Nanobody changes against a Flavobacteriales DUF4476 domain-containing protein

Target sequence: MLYKQVSKSMGTKIIKSFFYINIILLTTMSSAQTVDIKVKFIKRYAYCNCIYVNNVRFDEKYLNDKFQISDKSIKEFIELGKITEHDREKIRSFTEKMAGGFYLIESPYYSESGSSNTITSMCLDFYESKELDKFIKKILKK

Starting nanobody, numbered sequentially along the chain: QVQLVESGGGLVQVGGSLRLSCVVSGSDFSTYIVGWYRQAPGKRREMVADILPFGNAYYAGSVKGRFTISRDNAKKTSYLQMNNVKPEDTGVYYCRLIRYGSYWGQGTQVTVSS

The two are predicted to dock like this:
């Protein structure tokens, strides 16, 4: 009698404990996944701004380049990251400050056109930088 | 009134080493790209090395593996360590701060003798 009541009560307690643990794990994983998704698309947006500002400054013909105009990846990243207009301005300003001068850096590689750059490579360095990660965390924490 | 002052130039033997310094005042230094450029007599000024605000460094092919660029944001200073110097490394070395435009130092002479 006593063993059955203790065993039944302990069994119920264990099941409730596993249930609560699984709920906590699912909610914490969902929240971390949502933050990771926002950070992911904000970084991609920052990368695109780095490419855009430097390519335009390197050669103004980039403004009307059909590959650039037809590529809607910036719009897609804004939508997927739910990036507000206010946060987009902050990210653009930070990107121009930290990475807006890459077009001025002389490439060590020969170019038949007489000028060359490594803007894509440097913008990947910006994308991967701890400075960008810290900035994004700052604007998300508010 | 951004000012860049290069120092550490001089005479160095072929195969020797030299360290150049660029001390910056009047800016937030840490947000600028720092570049080192050089000009030999009768030649155009050419890129030697650049260091991004993030610490990533880029080198001209002629100096890669021999020169090292670094920065100390607390001291607002950039260094160019020149190892295994060659006669073609002779020239005036300039520090450059880069963002939307450029600030240039007045340069320091490096002469490599055999």
């Amino acid at each position: 009698m006593l063993y059955k009541q203790v065993s039944k009560s302990m069994g119920t307690k264990i099941i409730k404990s596993f249930f609560y643990i699984n709920i906590i794990l699912l909610t914490t994983m969902s929240s971390a996944q949502t933050v990771d998704i926002k950070v992911k698309f904000i970084k991609r947006y920052a990368y695109c701004n780095c490419i855009y500002v430097n390519n335009v400054r390197f050669d103004e013909k980039y403004l009307n380049d059909k590959f650039q105009i037809s590529d809607k990846s910036i719009k897609e990243f804004i939508e997927l990251g739910k990036i507000t207009e206010h946060d987009r301005e902050k990210i653009r300003s930070f990107t121009e400050k930290m990475a807006g001068g890459f077009y001025l850096i002389e490439s060590p590689y020969y170019s038949e056109s007489g000028s060359s750059n490594t803007i894509t490579s440097m913008c990947l360095d910006f994308y991967e930088s701890k400075e960008l990660d810290k900035f994004i965390k700052k604007i998300l924490k508010k | 009134q951004v000012q860049l002052v290069e120092s550490g130039g001089g005479l160095v033997q072929v195969g020797g080493s030299l360290r150049l310094s660029c001390v910056v005042s009047g800016s937030d230094f840490s947000t600028y790209i720092v570049g080192w450029y050089r000009q030999a007599p009768g030649k155009r000024r050419e890129m030697v090395a650049d260091i991004l605000p993030f610490g990533n460094a880029y080198y001209a092919g002629s100096v890669k593996g021999r020169f090292t660029i670094s920065r100390d944001n607390a001291k607002k200073t950039s260094y160019l360590q020149m190892n295994n110097v060659k006669p073609e490394d002779t020239g005036v070395y300039y520090c450059r701060l880069i963002r939307y435009g450029s600030y240039w130092g007045q340069g320091t002479q490096v002469t490599v003798s055999s």

All structures and binding effects here are model predictions, and none is an experimental finding.

Round 1. Introducing Y58V/Y100E is predicted to lower binding. In the binder's CDR2, Tyr58 rests against target Met122 and hydrogen-bonds to Asp125, whereas valine only grazes Pro108. In CDR3, Tyr100 lies against target Arg57, whereas glutamate just brushes Tyr103. Either lost ring could account for the decline, and the starting sequence remains the working design.

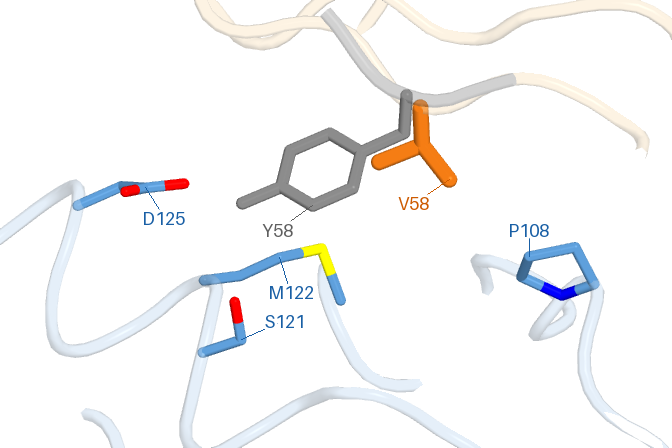
Y58V with target Pro108, Ser121, Met122 and Asp125, showing the old side chain in gray, the new one in orange and target residues in blue. The close-ups each come from a single predicted structure, whose polar contacts are dashed; a bond that most other predictions lack is treated as absent in the text.

Round 2. When introduced into this binder, P53G sharply impairs predicted binding. Pro53 in CDR2 only skims target Met98 and Glu131, yet the glycine variant has no reliable docked arrangement. Such light contacts do not explain the loss, though glycine's flexibility may unsettle the loop. Proline stays.

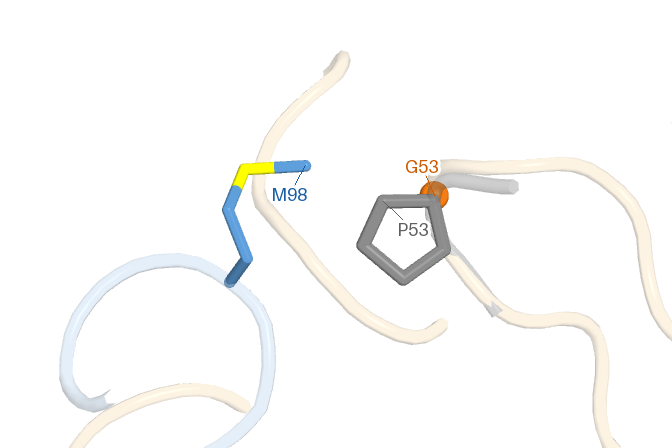
P53G with target Met98.

Round 3. The computed effect of Y58F/Y100H on binding, judged against the working design, is a large reduction. Phenylalanine lacks the hydroxyl suited to bonding with target Asp125, and histidine offers target Arg57 a smaller ring. The complex becomes too uncertain to separate these effects, and neither change is kept.

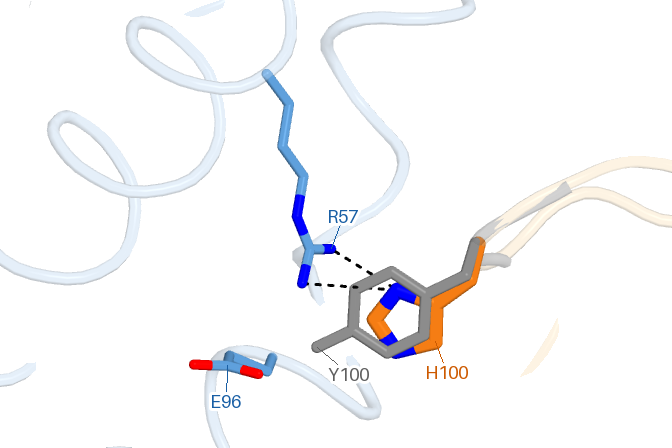
Y100H with target Arg57 and Glu96.

Round 4. The Y58W variant is predicted to be far less able to bind, and it cannot be placed with confidence. Tryptophan is aromatic and can donate a hydrogen bond, but its shape probably cannot reproduce tyrosine's fit against target Met122 and Asp125. Tyr58 stays.

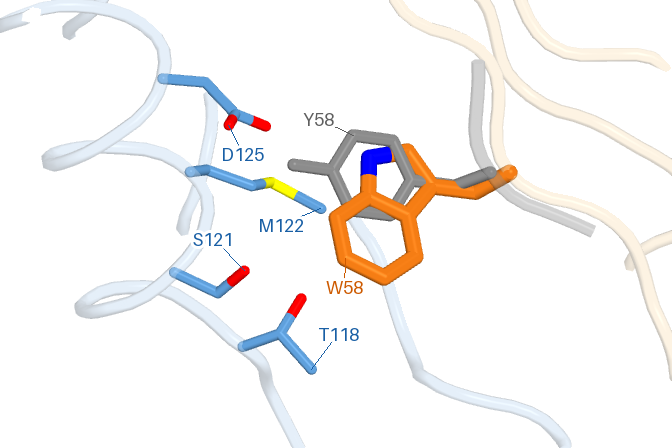
Y58W with target Thr118, Ser121, Met122 and Asp125.

Round 5. Model output for F54H: severely impaired binding. Phe54 in CDR2 lies against target Met98, Phe102, Asp125, Phe126, Ser129 and Glu131, while histidine yields no dependable complex. A smaller, more polar ring likely suits the methionine and phenylalanines of this helical patch poorly. The change is dropped.

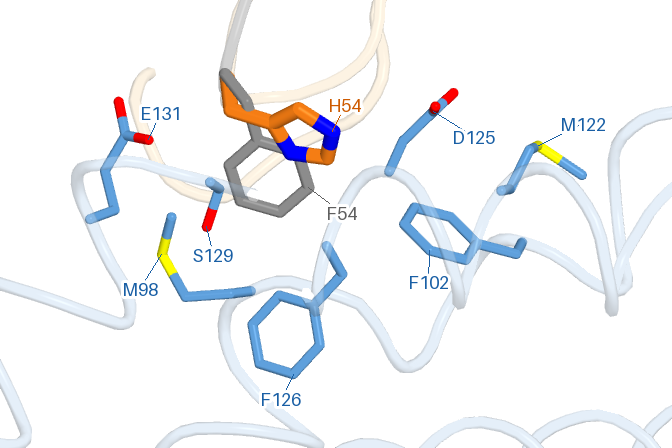
F54H with target Met98, Phe102, Met122, Asp125, Phe126, Ser129 and Glu131.

Round 6. According to the structural model, Y58F/S102T greatly decreases binding and leaves the docking unresolved. The binder's Ser102, in CDR3, only brushes target Leu104, while Tyr58 again loses its hydroxyl. Sharing Y58F with round 3 casts suspicion on that change, though neither round isolates it. Both are discarded.

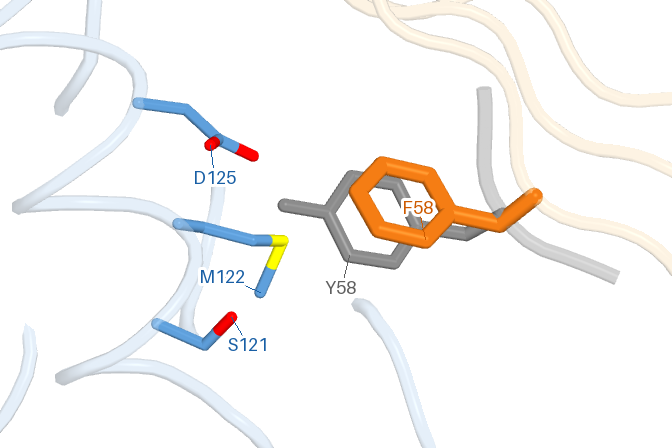
Y58F with target Ser121, Met122 and Asp125.

Round 7. Introducing R99M is expected to lower binding steeply. Arg99 in CDR3 lies against target Lys97, and the methionine variant finds no convincing placement. Contact between two positive residues does not readily explain the loss, although arginine's polar tip may suit this location better than a nonpolar one. Arg99 stays.

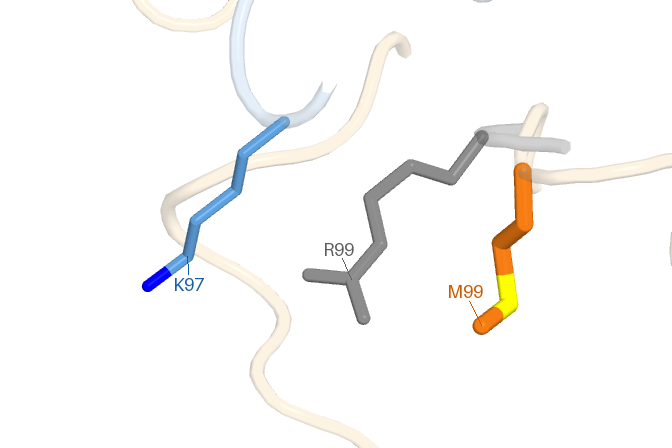
R99M with target Lys97.

Round 8. When introduced together, L52F/Y100D badly impair modelled binding, with no trustworthy complex. Leu52 in CDR2 fits against target Phe102 and Asp125, where a rigid ring may crowd it. Aspartate removes the binder's Tyr100 ring from target Arg57, though it offers an opposite charge. Either could be responsible, and neither is kept.

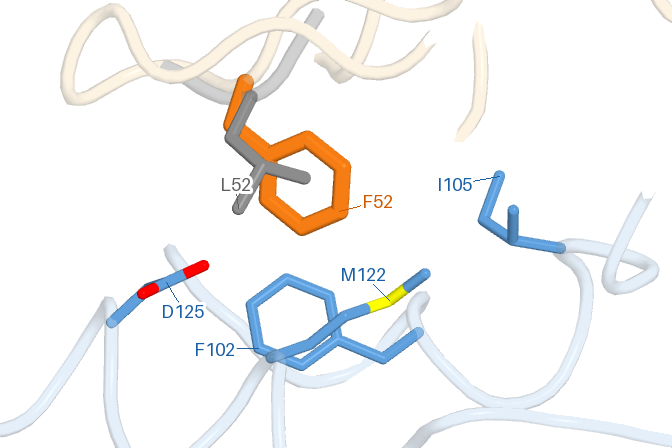
L52F with target Phe102, Ile105, Met122 and Asp125.

Round 9. The predicted effect of P53Q on binding is roughly neutral. Where proline made glancing contact, glutamine presses against target Met98 and hydrogen-bonds to its backbone. Meanwhile the binder's Ile33, in CDR1, loses contact with target Gly101, perhaps offsetting the gain. Proline thus appears replaceable, but the working design is unchanged.

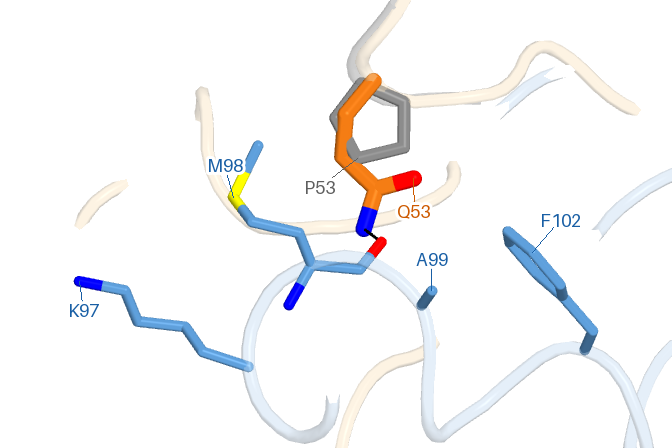
P53Q with target Lys97, Met98, Ala99 and Phe102.

Round 10. The A57P/Y100S variant is predicted to be better able to bind. The binder's position 57, in CDR2, makes no steady target contact before or after, and Ser100 gives up tyrosine's contact with target Arg57. Elsewhere, binder Tyr58 gains a hydrogen bond to target Ser121, while binder Ile33 leaves target Gly101. Proline may stiffen the backbone beside Tyr58, but neither change can be credited alone. Both enter the working design.

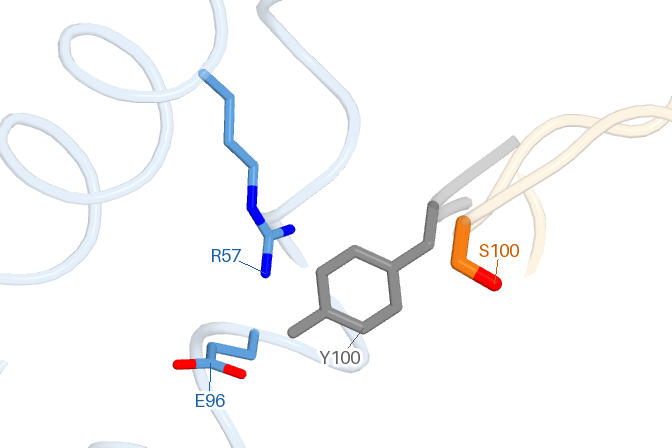
Y100S with target Arg57 and Glu96.

Round 11. Model output for N56K: strongly impaired binding. Asn56 in CDR2 nestles against target Asp125 and hydrogen-bonds to it, whereas lysine keeps the contact and forms a salt bridge. Binder Phe54 also gains contact with Asp125, and binder Arg99 and Ser100 gain backbone hydrogen bonds to target Gly101 and Tyr103. However, binder Leu52 loses target Met122, Phe54 loses Met98, and Tyr58 loses its bond to Ser121. The longer side chain seems to buy its charge pair at the expense of the surrounding fit, and Asn56 stays.

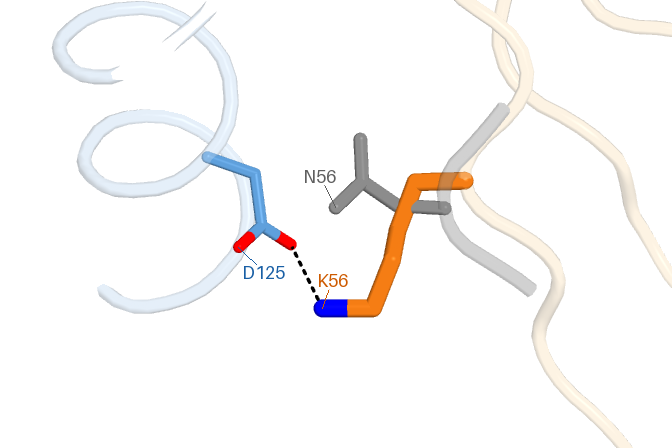
N56K with target Asp125.

Round 12. According to the structural model, D50E/R99L decreases binding drastically and leaves the binder's position uncertain. Asp50 in CDR2 sits against target Ile105, and glutamate extends a negative charge beside that hydrocarbon. Binder Arg99, now only skimming target Lys97, Gly101 and Leu104, turns nonpolar as in round 7. Both are plausible causes, and both are dropped.

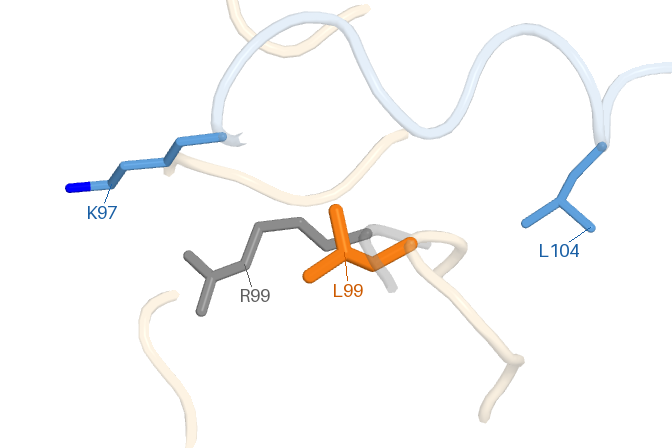
R99L with target Lys97 and Leu104.

Round 13. Introducing Y58N is predicted to lower binding heavily, with no credible docking. Binder Tyr58 now hydrogen-bonds to target Ser121 and Asp125 while resting on Met122. Asparagine is polar but probably too short to do all this. Together with the earlier variants, this suggests that ring and hydroxyl work as a unit. Tyrosine stays.

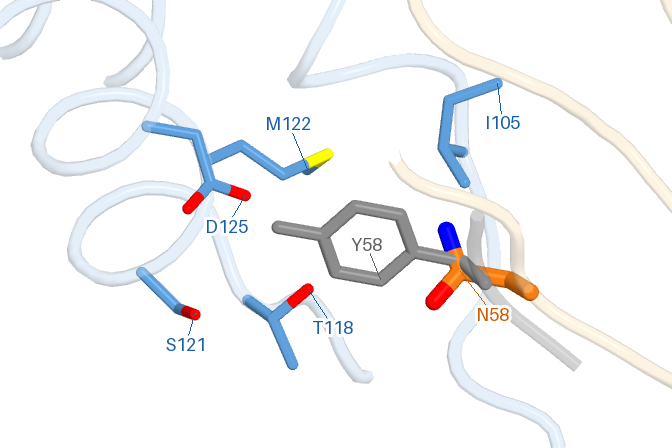
Y58N with target Ile105, Thr118, Ser121, Met122 and Asp125.

Round 14. When introduced into the working design, T31D/P53N greatly impairs computed binding, and the complex is poorly defined. Thr31 in CDR1 lies against target Lys97 and Met98, and aspartate might complement the lysine but suit the methionine poorly. At binder position 53, asparagine may lack the reach to Met98 that glutamine had. The causes cannot be separated, and neither change is kept.

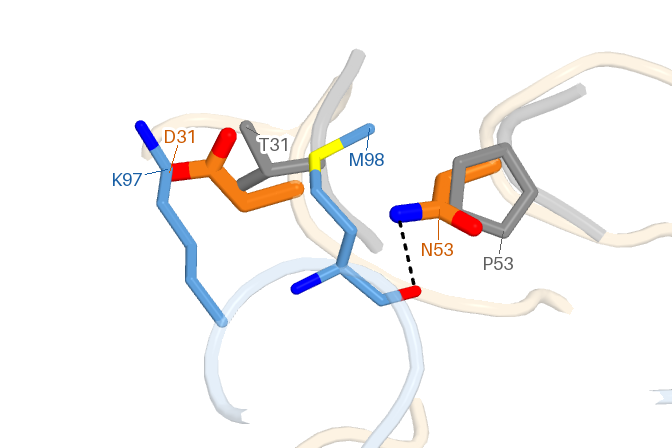
T31D and P53N with target Lys97 and Met98.

Round 15. The modelled effect of F54L on binding is a large reduction, without a reliable arrangement. Binder Phe54 here spans target Met98, Phe102, Phe126, Ser129 and Glu131. Leucine keeps the hydrophobicity and histidine kept a ring, so the patch seems to need both in one broad, flat side chain. Phe54 stays.

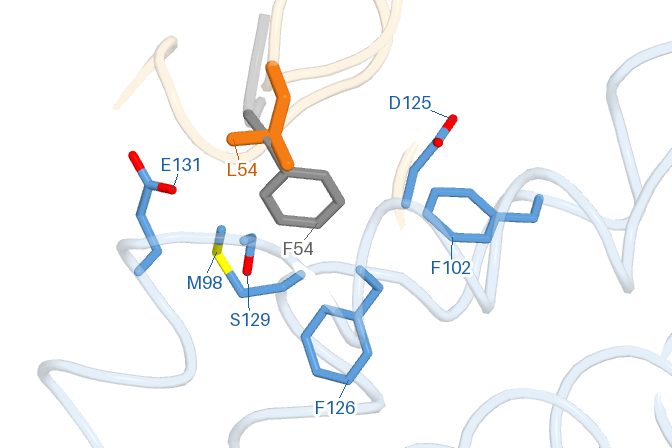
F54L with target Met98, Phe102, Asp125, Phe126, Ser129 and Glu131.

Round 16. The D50V variant is predicted to be better able to bind. Valine lies against target Ile105 as aspartate did, probably a better match because it places no charge against a nonpolar surface. Binder Phe54 also regains contact with target Asp125, and binder Arg99 settles against target Lys97 again. D50V joins the working design.

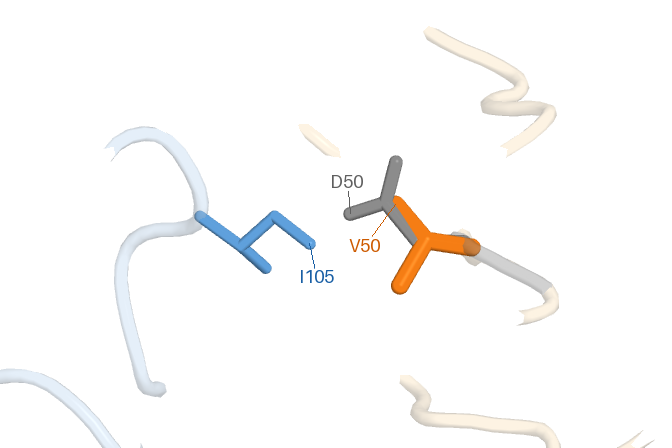
D50V with target Ile105.

The best design overall carries D50V/A57P/Y100S. It is predicted to bind far better than the start, with a confidently modelled interface.

Final sequence: QVQLVESGGGLVQVGGSLRLSCVVSGSDFSTYIVGWYRQAPGKRREMVAVILPFGNPYYAGSVKGRFTISRDNAKKTSYLQMNNVKPEDTGVYYCRLIRSGSYWGQGTQVTVSS

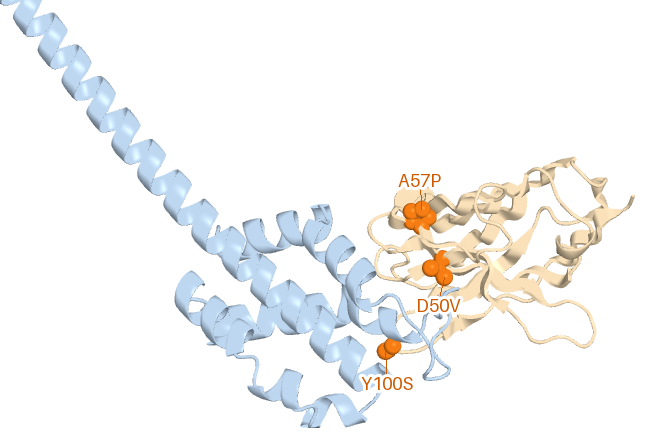
The whole final complex, with the target in pale blue, the binder in pale orange and side chains that differ from the start as orange spheres.

For this target, the predictions favor an interface carried mainly by the binder's CDR2. They favor phenylalanine at 54 against target Met98, Phe102 and Phe126, and tyrosine at 58 to cover target Met122 and bond with Ser121 and Asp125. Position 56 suits a short, neutral hydrogen-bonding residue facing target Asp125, and position 50 a compact hydrophobic one facing target Ile105. Proline at binder 57 and serine at 100 are favored as a pair, while 53 accepts proline or glutamine.

The binder's Arg99 is worth retaining beside target Lys97. Binder Thr31, Ile33, Leu52 and Ile98 complete the contact surface, though none was changed alone. The predictions argue against glycine at binder position 53, histidine or leucine at 54, lysine at 56, methionine at 99 and every tested replacement of Tyr58. Around target Asp125, they favor preserving the close fit over adding an opposite charge.